User: The target is the pectinesterase inhibitor domain-containing protein from Hevea brasiliensis.

Target sequence: MLLGSANAADVHSLAKSALGATTLQGGEVTKKMAELMMGKAADVVQTLTDCSQNYNVAMDKIKFATAALEAKVFNDVKVGITTAMTEAQSCEDGFKGASPMTADNTKFSQLCSISLSIAELAKN

Starting antibody Fv, numbered sequentially along each chain: VH: QVQLQESGPGLVKPSETLSLTCTVSGFSISNSAADWIRQPPGKGLEWIGVIATDGSTDYNSALRSRVSITKDTSKNQFSLKLSSVTAADTAVYYCASGRVRSGGLGSPIDYWGQGTLVTVSS VL: DVVMTQSPLSLPVTLGQPASISCKSSQSFVNIVGRLLLYWFLQRPGQSPRRLIYLISTRDSGVPDRFSGSGSGTDFTLKISRVEAEDVGVYYCLQDAGLQETFGGGTKVEIK

The predicted pose of the binder on its target:
């Protein structure tokens, strides 16, 4: 077994898996927002609408980063992931300290950070 | 046991205001949303509007100029007013709502009243 | 305004056979959350509607597992794996876009 070759293939595969997990968490965040919206609590309805737009962008950027990883365009992977993290933070900040979604947004951001770290390793 | 009950006049004259009340038992409406839905005889369901937990409202665009939904937490009631009615407003009228689940999540359109027929006729 | 188009309008089914009902939204730009706020109701003859499914695919308590919901974007489906006599009635989808709600036109399921 070629250690360098298997190591690079393992890192690339792990980066792809981490972006996959990030995508799945984005779906769980979206489901949480839908459940909160069902309650029709007017104090959060507008903020949840804004968060929905944030996560539209975040999910598009994770898709973009995934494609960039396959194309080995690592600057684009970084841009996509960091934009997605920014969008998740914007959703969180919109609640002005009273977020019902802090754990969900934090998990998404942590997966983004993990994905970015692994993608930096695949760059080499 | 949760029950929603619509009440009000079954006959309304053209150009007058249709007024219905939905009385809720089995949970407090203080933190609940409610919908009003109607069904003309032999036809499908038509959403009229919603009142959110804080009392804010939104309505079907076709009815918006004529409809008002309110709630009275002291009586545990939601109310519907539809002004300037015509024969086209003849329908069974339903209210629907749901209690707040654990974690603060509501479940609207969970429980329905049995409906009340309102006929608009001279 | 969102329009929800159901098909078929009428669905005669043999007992024990599967049934499938389609619901399509006119708006492809409904935000990612609004695309999840989809409900199915059954109105049996002479009764008020009863909620069967919420959030596209989550069955309400007491709803048999022969009912399943699926879909994404603008296209949604309710399936009954084996139709029983008590499944007769009119099925409605509803899409909730926050404070605006829209019913589909209904699908009448009847035993042939």
């Amino acid at each position: 077994m070629l250690l360098g070759s298997a190591n690079a293939a393992d890192v690339h595969s792990l980066a792809k898996s981490a972006l996959g997990a990030t995508t799945l968490q984005g779906g769980e965040v979206t489901k949480k927002m839908a459940e909160l919206m069902m309650g029709k609590a007017a104090d959060v309805v507008q903020t949840l609408t804004d968060c929905s737009q944030n996560y539209n962008v975040a999910m598009d950027k994770i898709k973009f980063a995934t494609a960039a990883l396959e194309a080995k365009v690592f600057n684009d992977v970084k841009v996509g992931i960091t934009t997605a993290m920014t969008e998740a933070q914007s959703c969180e900040d919109g609640f002005k300290g009273a977020s019902p979604m802090t754990a969900d947004n934090t998990k998404f951001s942590q997966l983004c950070s993990i994905s970015l770290s692994i993608a930096e390793l695949a760059k080499n | 046991q949760v029950q929603l009950q619509e009440s009000g006049p079954g006959l309304v004259k053209p150009s007058e205001t249709l007024s219905l009340t939905c009385t809720v038992s089995g949970f407090s409406i203080s933190n609940s949303a409610a919908d009003w839905i109607r069904q003309p005889p032999g036809k499908g369901l038509e959403w009229i509007g919603v009142i959110a937990t804080d009392g804010s409202t939104d309505y079907n665009s076709a009815l918006r100029s004529r409809v008002s939904i309110t709630k009275d937490t002291s009586k545990n009631q939601f109310s519907l007013k539809l002004s300037s009615v015509t024969a086209a407003d003849t329908a069974v009228y339903y209210c629907a709502s749901g209690r707040v689940r654990s974690g603060g999540l509501g479940s609207p359109i969970d429980y329905w009243g049995q409906g009340t027929l309102v006929t608009v006729s001279s | 305004d969102v329009v929800m188009t159901q098909s078929p309008l009428s669905l005669p089914v043999t007992l024990g056979q599967p049934a499938s009902i389609s619901c399509k939204s006119s708006q492809s730009f409904v935000n990612i959350v609004g695309r999840l706020l989809l409900y199915w109701f059954l109105q049996r003859p002479g009764q008020s509607p009863r909620r069967l499914i919420y959030l596209i695919s989550t069955r309400d308590s007491g709803v048999p597992d022969r009912f399943s919901g699926s879909g994404s974007g603008t296209d949604f489906t309710l399936k009954i794996s084996r139709v029983e006599a008590e499944d007769v009635g009119v099925y409605y989808c509803l899409q909730d876009a926050g404070l605006q709600e829209t019913f589909g036109g209904g699908t009448k399921v009847e035993i042939k």

Model: All structures and outcomes here are computed predictions, untested by experiment.

User: Light-chain Gly98 hydrogen-bonds through its backbone to target Lys40. Does G98L improve recognition of the target?

Model: No, predicted recognition is about the same, so the parent stays. Leucine reaches target Met37, and light-chain Leu99 meets target Lys40. However, the hydrogen bond disappears, along with two to target Ser52, perhaps cancelling the added packing.

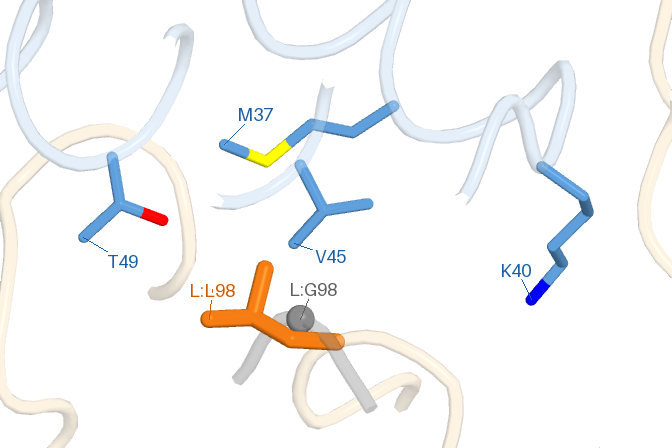
Light-chain G98L with target Met37, Lys40, Val45 and Thr49, with the old residue gray, the new orange and the target blue. Only one of the repeated predictions is pictured each time, with dashes for its possible hydrogen bonds; only those that persist from model to model count as bonds in the text.

User: Heavy-chain Ala52 rests against target Lys40, Arg101 has no stable contact, and Gly106 grazes target Met38 and Gly39. Should the A52G, R101T, G106Y mutant bind worse than the parent?

Model: No, it is predicted to bind far better and becomes the parent. Tyr106 lies against target Gly39, Gly52 makes only slight contact, and Thr101 stays clear. Heavy-chain Thr53 gains two hydrogen bonds to the Gly39 backbone, and heavy-chain Val50 meets Lys40, though a few other contacts go. Glycine leaves backbone exposed, which may suit an aromatic cover and close hydrogen bonding, but no single swap can be credited.

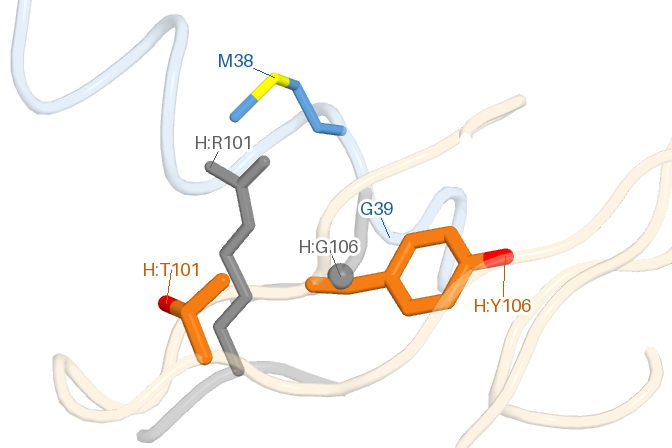
Heavy-chain G106Y and R101T with target Met38 and Gly39.

User: Heavy-chain Ala33 just brushes target Gly39. With A33I, is binding tightened or loosened?

Model: Greatly loosened, by the prediction. No reliable bound arrangement emerges, so crowding by the branched side chain is only a guess.

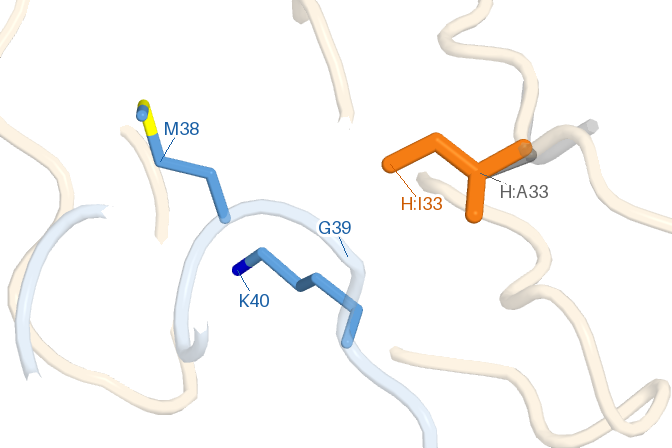
Heavy-chain A33I with target Met38, Gly39 and Lys40.

User: Light-chain Ile32 touches target Thr30 and Ser52, Leu36 touches target Thr30 and Ala34, and Glu101 forms a salt bridge with target Lys40. Before I order I32L, L36A and E101D together, do they hurt binding?

Model: Yes, predicted binding suffers badly, and the mutant cannot be placed with confidence. Shorter side chains might lose nonpolar packing and salt-bridge reach, but the swaps cannot be separated.

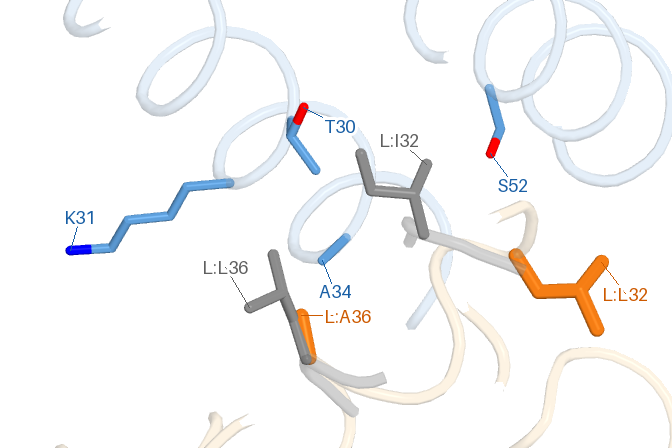
Light-chain I32L and L36A, overlaid on the parent's pose, with target Thr30, Lys31, Ala34 and Ser52.

User: In this parent, light-chain Gly98 still makes its backbone hydrogen bond to target Lys40. Does G98L improve recognition here?

Model: Yes, predicted recognition improves, and this mutant becomes the parent. Leu98 packs against target Met37 and Val45 while keeping the hydrogen bond. The remodelled heavy chain may let leucine reach this nonpolar patch at less cost than before.

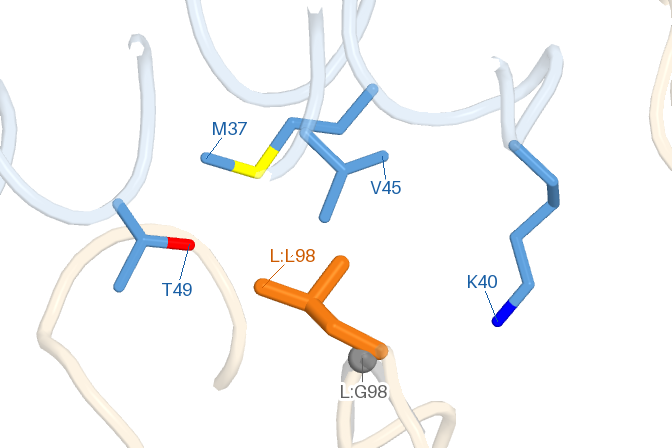
Light-chain G98L with target Met37, Lys40, Val45 and Thr49.

User: Heavy-chain Asp58 and light-chain Gly34 and Leu38 have no lasting target contacts. Should heavy-chain D58N with light-chain G34F and L38F bind worse than the parent?

Model: No, it is expected to bind better, and all three swaps carry forward. Only Phe34 reaches the target, at Met37 and Thr49. Light-chain Leu55 gains target Met38, while light-chain Leu98 loses its hydrogen bond. The ring plausibly extends nonpolar coverage around Met37, though the other swaps may help indirectly.

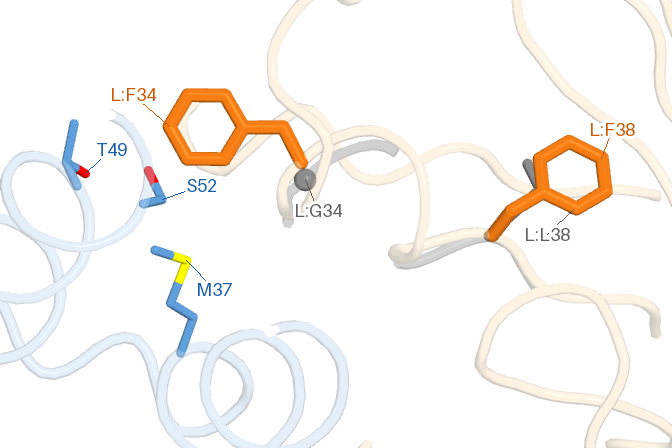
Light-chain G34F and L38F with target Met37, Thr49 and Ser52.

User: Heavy-chain Ala33 grazes target Gly39. Light-chain Val30 grazes target Asn56, and Ile32 contacts target Thr30, Tyr55 and Asn56. Does heavy-chain A33I with light-chain V30T and I32P tighten or loosen binding?

Model: It loosens modelled binding sharply. Ile33 presses on Gly39, the new threonine makes no steady contact, and Pro32 retains only Asn56. Heavy-chain Ser56 also loses its hydrogen bond to target Lys40. Proline may distort the loop and cover less helix, but the blame could be shared.

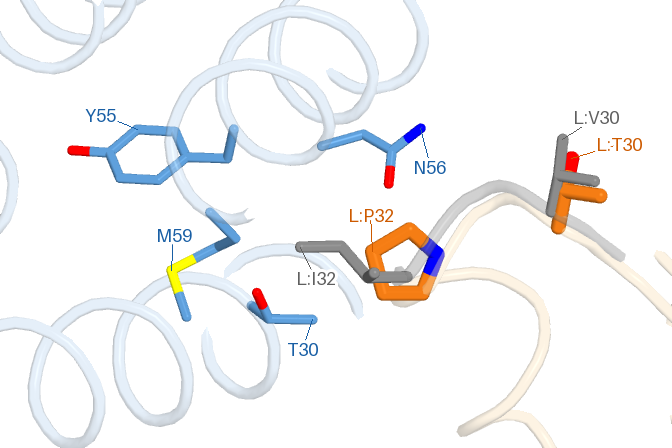
Light-chain I32P and V30T with target Thr30, Tyr55, Asn56 and Met59.

User: With heavy-chain Ala33 still only skimming target Gly39, does A33I alone hurt this parent?

Model: Yes, computed binding suffers greatly. Ile33 packs against Gly39, but heavy-chain Ser56 loses its bond to the target Lys40 backbone, and light-chain Leu37 leaves target Met38. The extra bulk probably disturbs the surrounding fit.

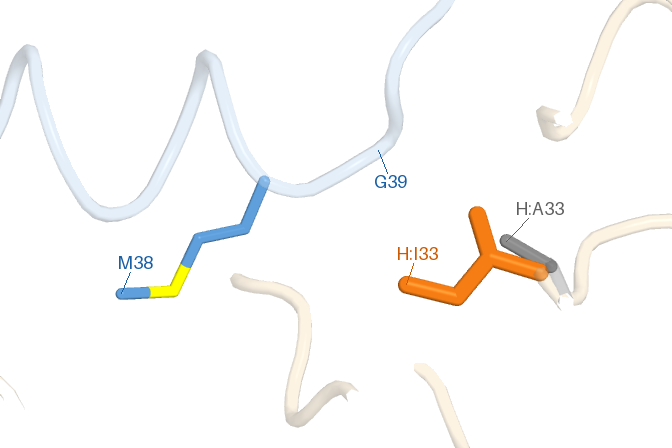
Heavy-chain A33I with target Met38 and Gly39.

User: Heavy-chain Val100 has no consistent target contact. Does V100E confer better recognition?

Model: No, predicted recognition is essentially unaffected, and the parent stays. Glu100 also stays off the target, which probably explains why its charge is tolerated. Heavy-chain Leu105 and Tyr106 gain contacts while light-chain Ile32 and Leu37 lose some.

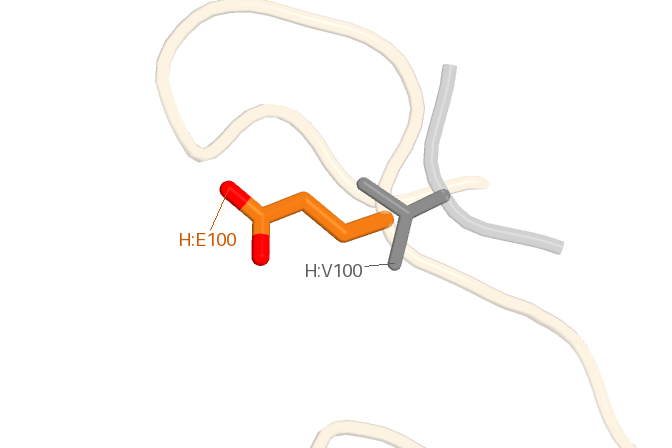
Heavy-chain V100E, with no target residue near enough to draw.

User: Heavy-chain Asp54 touches target Ala41 and hydrogen-bonds to the target Ala42 backbone, but sits near the like charge of target Asp43. Should D54L bind worse than the parent?

Model: Yes, it is predicted to bind worse. Leu54 rests against Asp43 without the Ala41 contact or the hydrogen bond, and heavy-chain Ser56 loses its bond too. These interactions seem to be worth more than relief from charge repulsion.

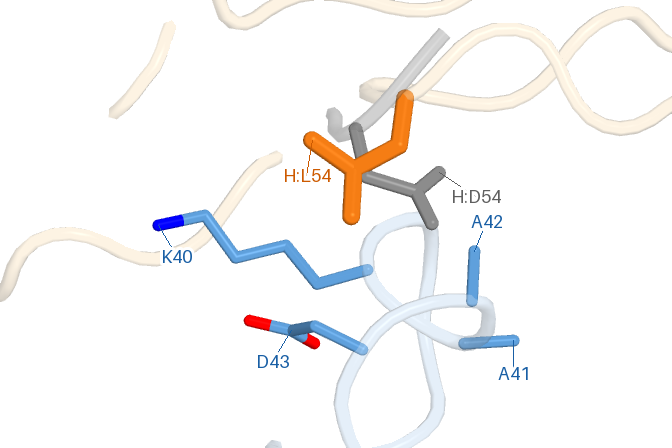
Heavy-chain D54L with target Lys40, Ala41, Ala42 and Asp43.

User: Heavy-chain Ala33 brushes target Gly39, while heavy-chain Arg99 and light-chain Ile56 lack stable contacts. With heavy-chain A33I and R99K plus light-chain I56G, is binding tightened or loosened?

Model: Seemingly neither, by the prediction, so the parent stays. Ile33 meets Gly39, and the other two remain off the target. Heavy-chain Ser56 keeps its hydrogen bond, and heavy-chain Tyr106 gains a backbone bond with target Glu35. The accompanying swaps may help accommodate isoleucine, though the contacts do not show how.

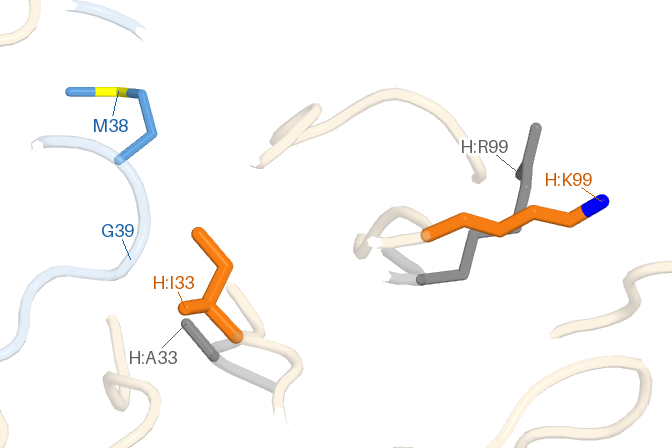
Heavy-chain A33I and R99K with target Met38 and Gly39.

User: Beside that light touch of heavy-chain Ala33 on target Gly39, heavy-chain Val100 and light-chain Ala97 make no steady contact. Before I order heavy-chain A33I and V100E with light-chain A97T, do they hurt binding?

Model: Yes, predicted binding falls steeply. Ile33 again meets Gly39, Glu100 and Thr97 stay clear, and light-chain Leu37 loses target Met38. Isoleucine is the likeliest cause, given how A33I and V100E each fare alone.

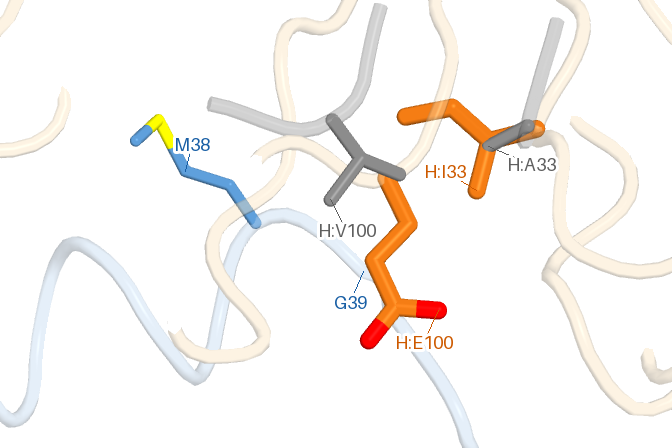
Heavy-chain A33I and V100E with target Met38 and Gly39.

User: Light-chain Leu55 lies against target Lys31, Glu35 and Met38. Does L55S improve recognition?

Model: No, modelled recognition is far worse. Serine keeps only a faint contact with Met38. Leucine probably covers the methionine and the carbon stems of the two charged residues, which a small polar side chain cannot do.

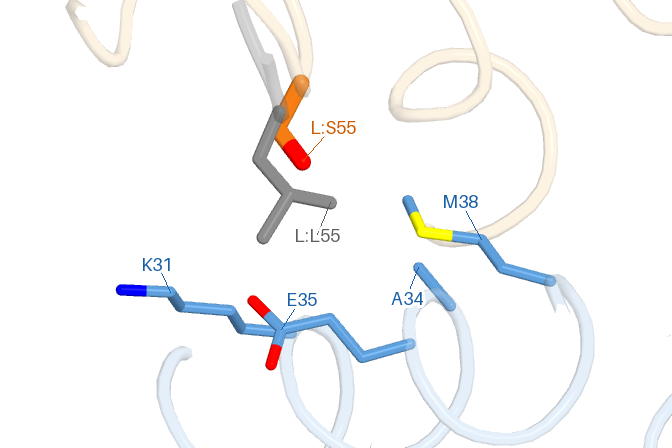
Light-chain L55S with target Lys31, Ala34, Glu35 and Met38.

User: Heavy-chain Asp54 engages target Ala41 and the Ala42 backbone, close to target Asp43. Should D54S bind worse than the parent?

Model: Yes, far worse in the prediction. Ser54 scarcely reaches Ala42, and both the packing and the hydrogen bond vanish. Being polar is apparently not enough: aspartate's reach and hydrogen-bond geometry seem to matter too.

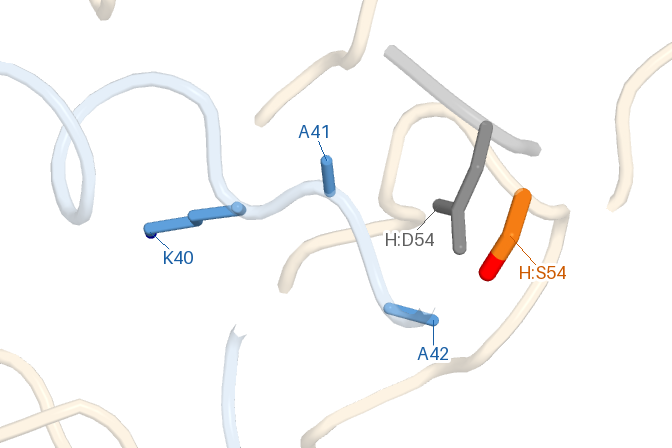
Heavy-chain D54S with target Lys40, Ala41 and Ala42.

User: Heavy-chain Ser56 hydrogen-bonds to the target Lys40 backbone. Light-chain Tyr39 grazes target Met38, and Leu55 covers target Lys31, Glu35 and Met38. Does heavy-chain S56P with light-chain Y39F and L55I tighten or loosen binding?

Model: Predicted binding is much looser. Pro56 touches target Ala41 but lacks serine's hydrogen bond, and heavy-chain Asp54 loses its hold on target Ala41 and Ala42. Phe39 packs against Met38, Ile55 trades Glu35 for target Ala34, and light-chain Thr58 bonds to Lys31. Disruption of the heavy-chain loop is a plausible cause, though it is not isolated.

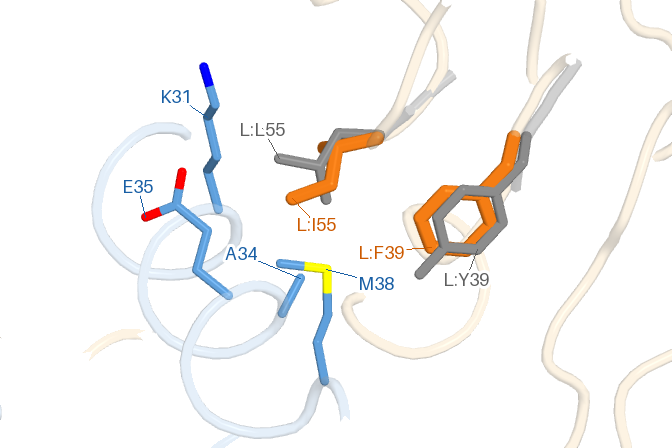
Light-chain L55I and Y39F with target Lys31, Ala34, Glu35 and Met38.

User: Light-chain Val30 brushes target Asn56, Val33 nestles among target Thr30, Met33, Ala34, Met37 and Ser52, and Leu55 spans target Lys31, Glu35 and Met38. Do V30E, V33L and L55V together hurt binding?

Model: Yes, expected binding suffers severely. Glu30 has no stable contact, Leu33 trades target Thr30 for Leu48, and Val55 only skims Glu35 and Met38. Light-chain Ile32 and Phe34 also lose contacts. Valine may be too short, like serine in that position, while Leu33 may displace its neighbours.

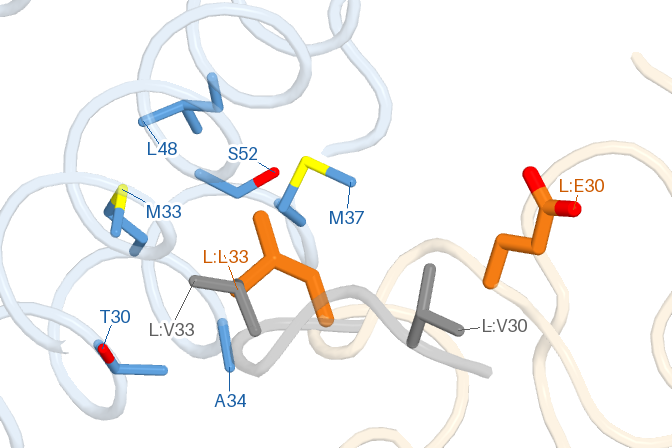
Light-chain V33L and V30E with target Thr30, Met33, Ala34, Met37, Leu48 and Ser52.

User: Heavy-chain Asp54 holds target Ala41 and Ala42, light-chain Val33 occupies that same patch around target Met33, and light-chain Tyr54 grazes target Met38. Does heavy-chain D54Y with light-chain V33A and Y54W improve recognition?

Model: No, predicted recognition worsens greatly, and there is no dependable pose from which to read contacts. Losing aspartate fits its other replacements, and alanine may underfill the patch, but neither explanation is certain.

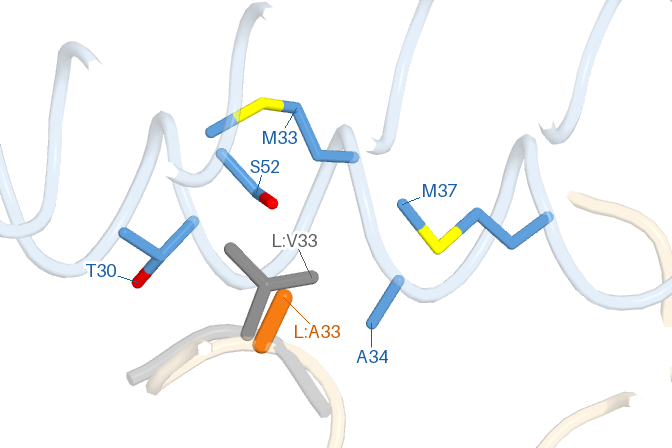
Light-chain V33A, overlaid on the parent's pose, with target Thr30, Met33, Ala34, Met37 and Ser52.

User: Which design comes out best overall?

Model: The current parent, which is predicted to bind far better than the start and has a confidently modelled interface. It carries heavy-chain A52G, D58N, R101T and G106Y with light-chain G34F, L38F and G98L.

Final sequence: VH: QVQLQESGPGLVKPSETLSLTCTVSGFSISNSAADWIRQPPGKGLEWIGVIGTDGSTNYNSALRSRVSITKDTSKNQFSLKLSSVTAADTAVYYCASGRVTSGGLYSPIDYWGQGTLVTVSS VL: DVVMTQSPLSLPVTLGQPASISCKSSQSFVNIVFRLLFYWFLQRPGQSPRRLIYLISTRDSGVPDRFSGSGSGTDFTLKISRVEAEDVGVYYCLQDALLQETFGGGTKVEIK

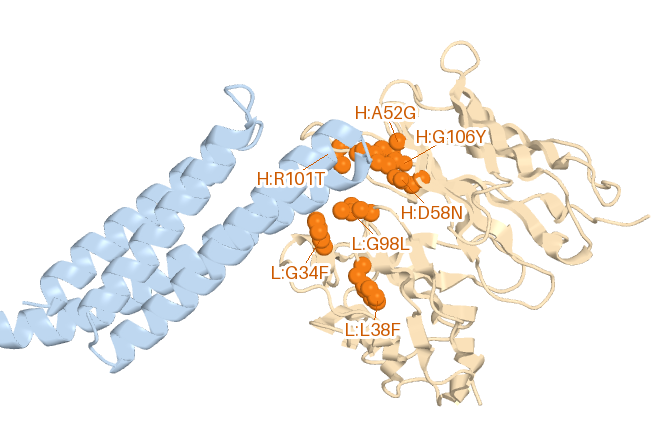
The whole final complex, with the target pale blue, the binder pale orange and side chains that differ from the start as orange spheres.

User: What does this target want from a binder?

Model: The predictions favor nonpolar coverage of its helices, especially around target Ala34, Met37 and Met38. Light-chain Ile32, Val33, Phe34, Leu36, Leu37, Leu55 and Leu98 supply it, with heavy-chain Leu105 and Pro108. Single swaps support leucine at light-chain 55 and, depending on the parent, at 98.

From target Gly39 to Ala42, they favor backbone hydrogen bonds from heavy-chain Thr53, Asp54 and Ser56, with aromatic heavy-chain Tyr106 against Gly39. Acidic light-chain Asp96 and Glu101 pair with target Lys40, and light-chain Asn31 bonds to target Ser52.

They argue against shrinking light-chain Leu55, replacing heavy-chain Asp54 merely to relieve repulsion, and, in most settings, putting isoleucine at heavy-chain 33. Proline in the contact loops also looks risky, though it appears only alongside other swaps.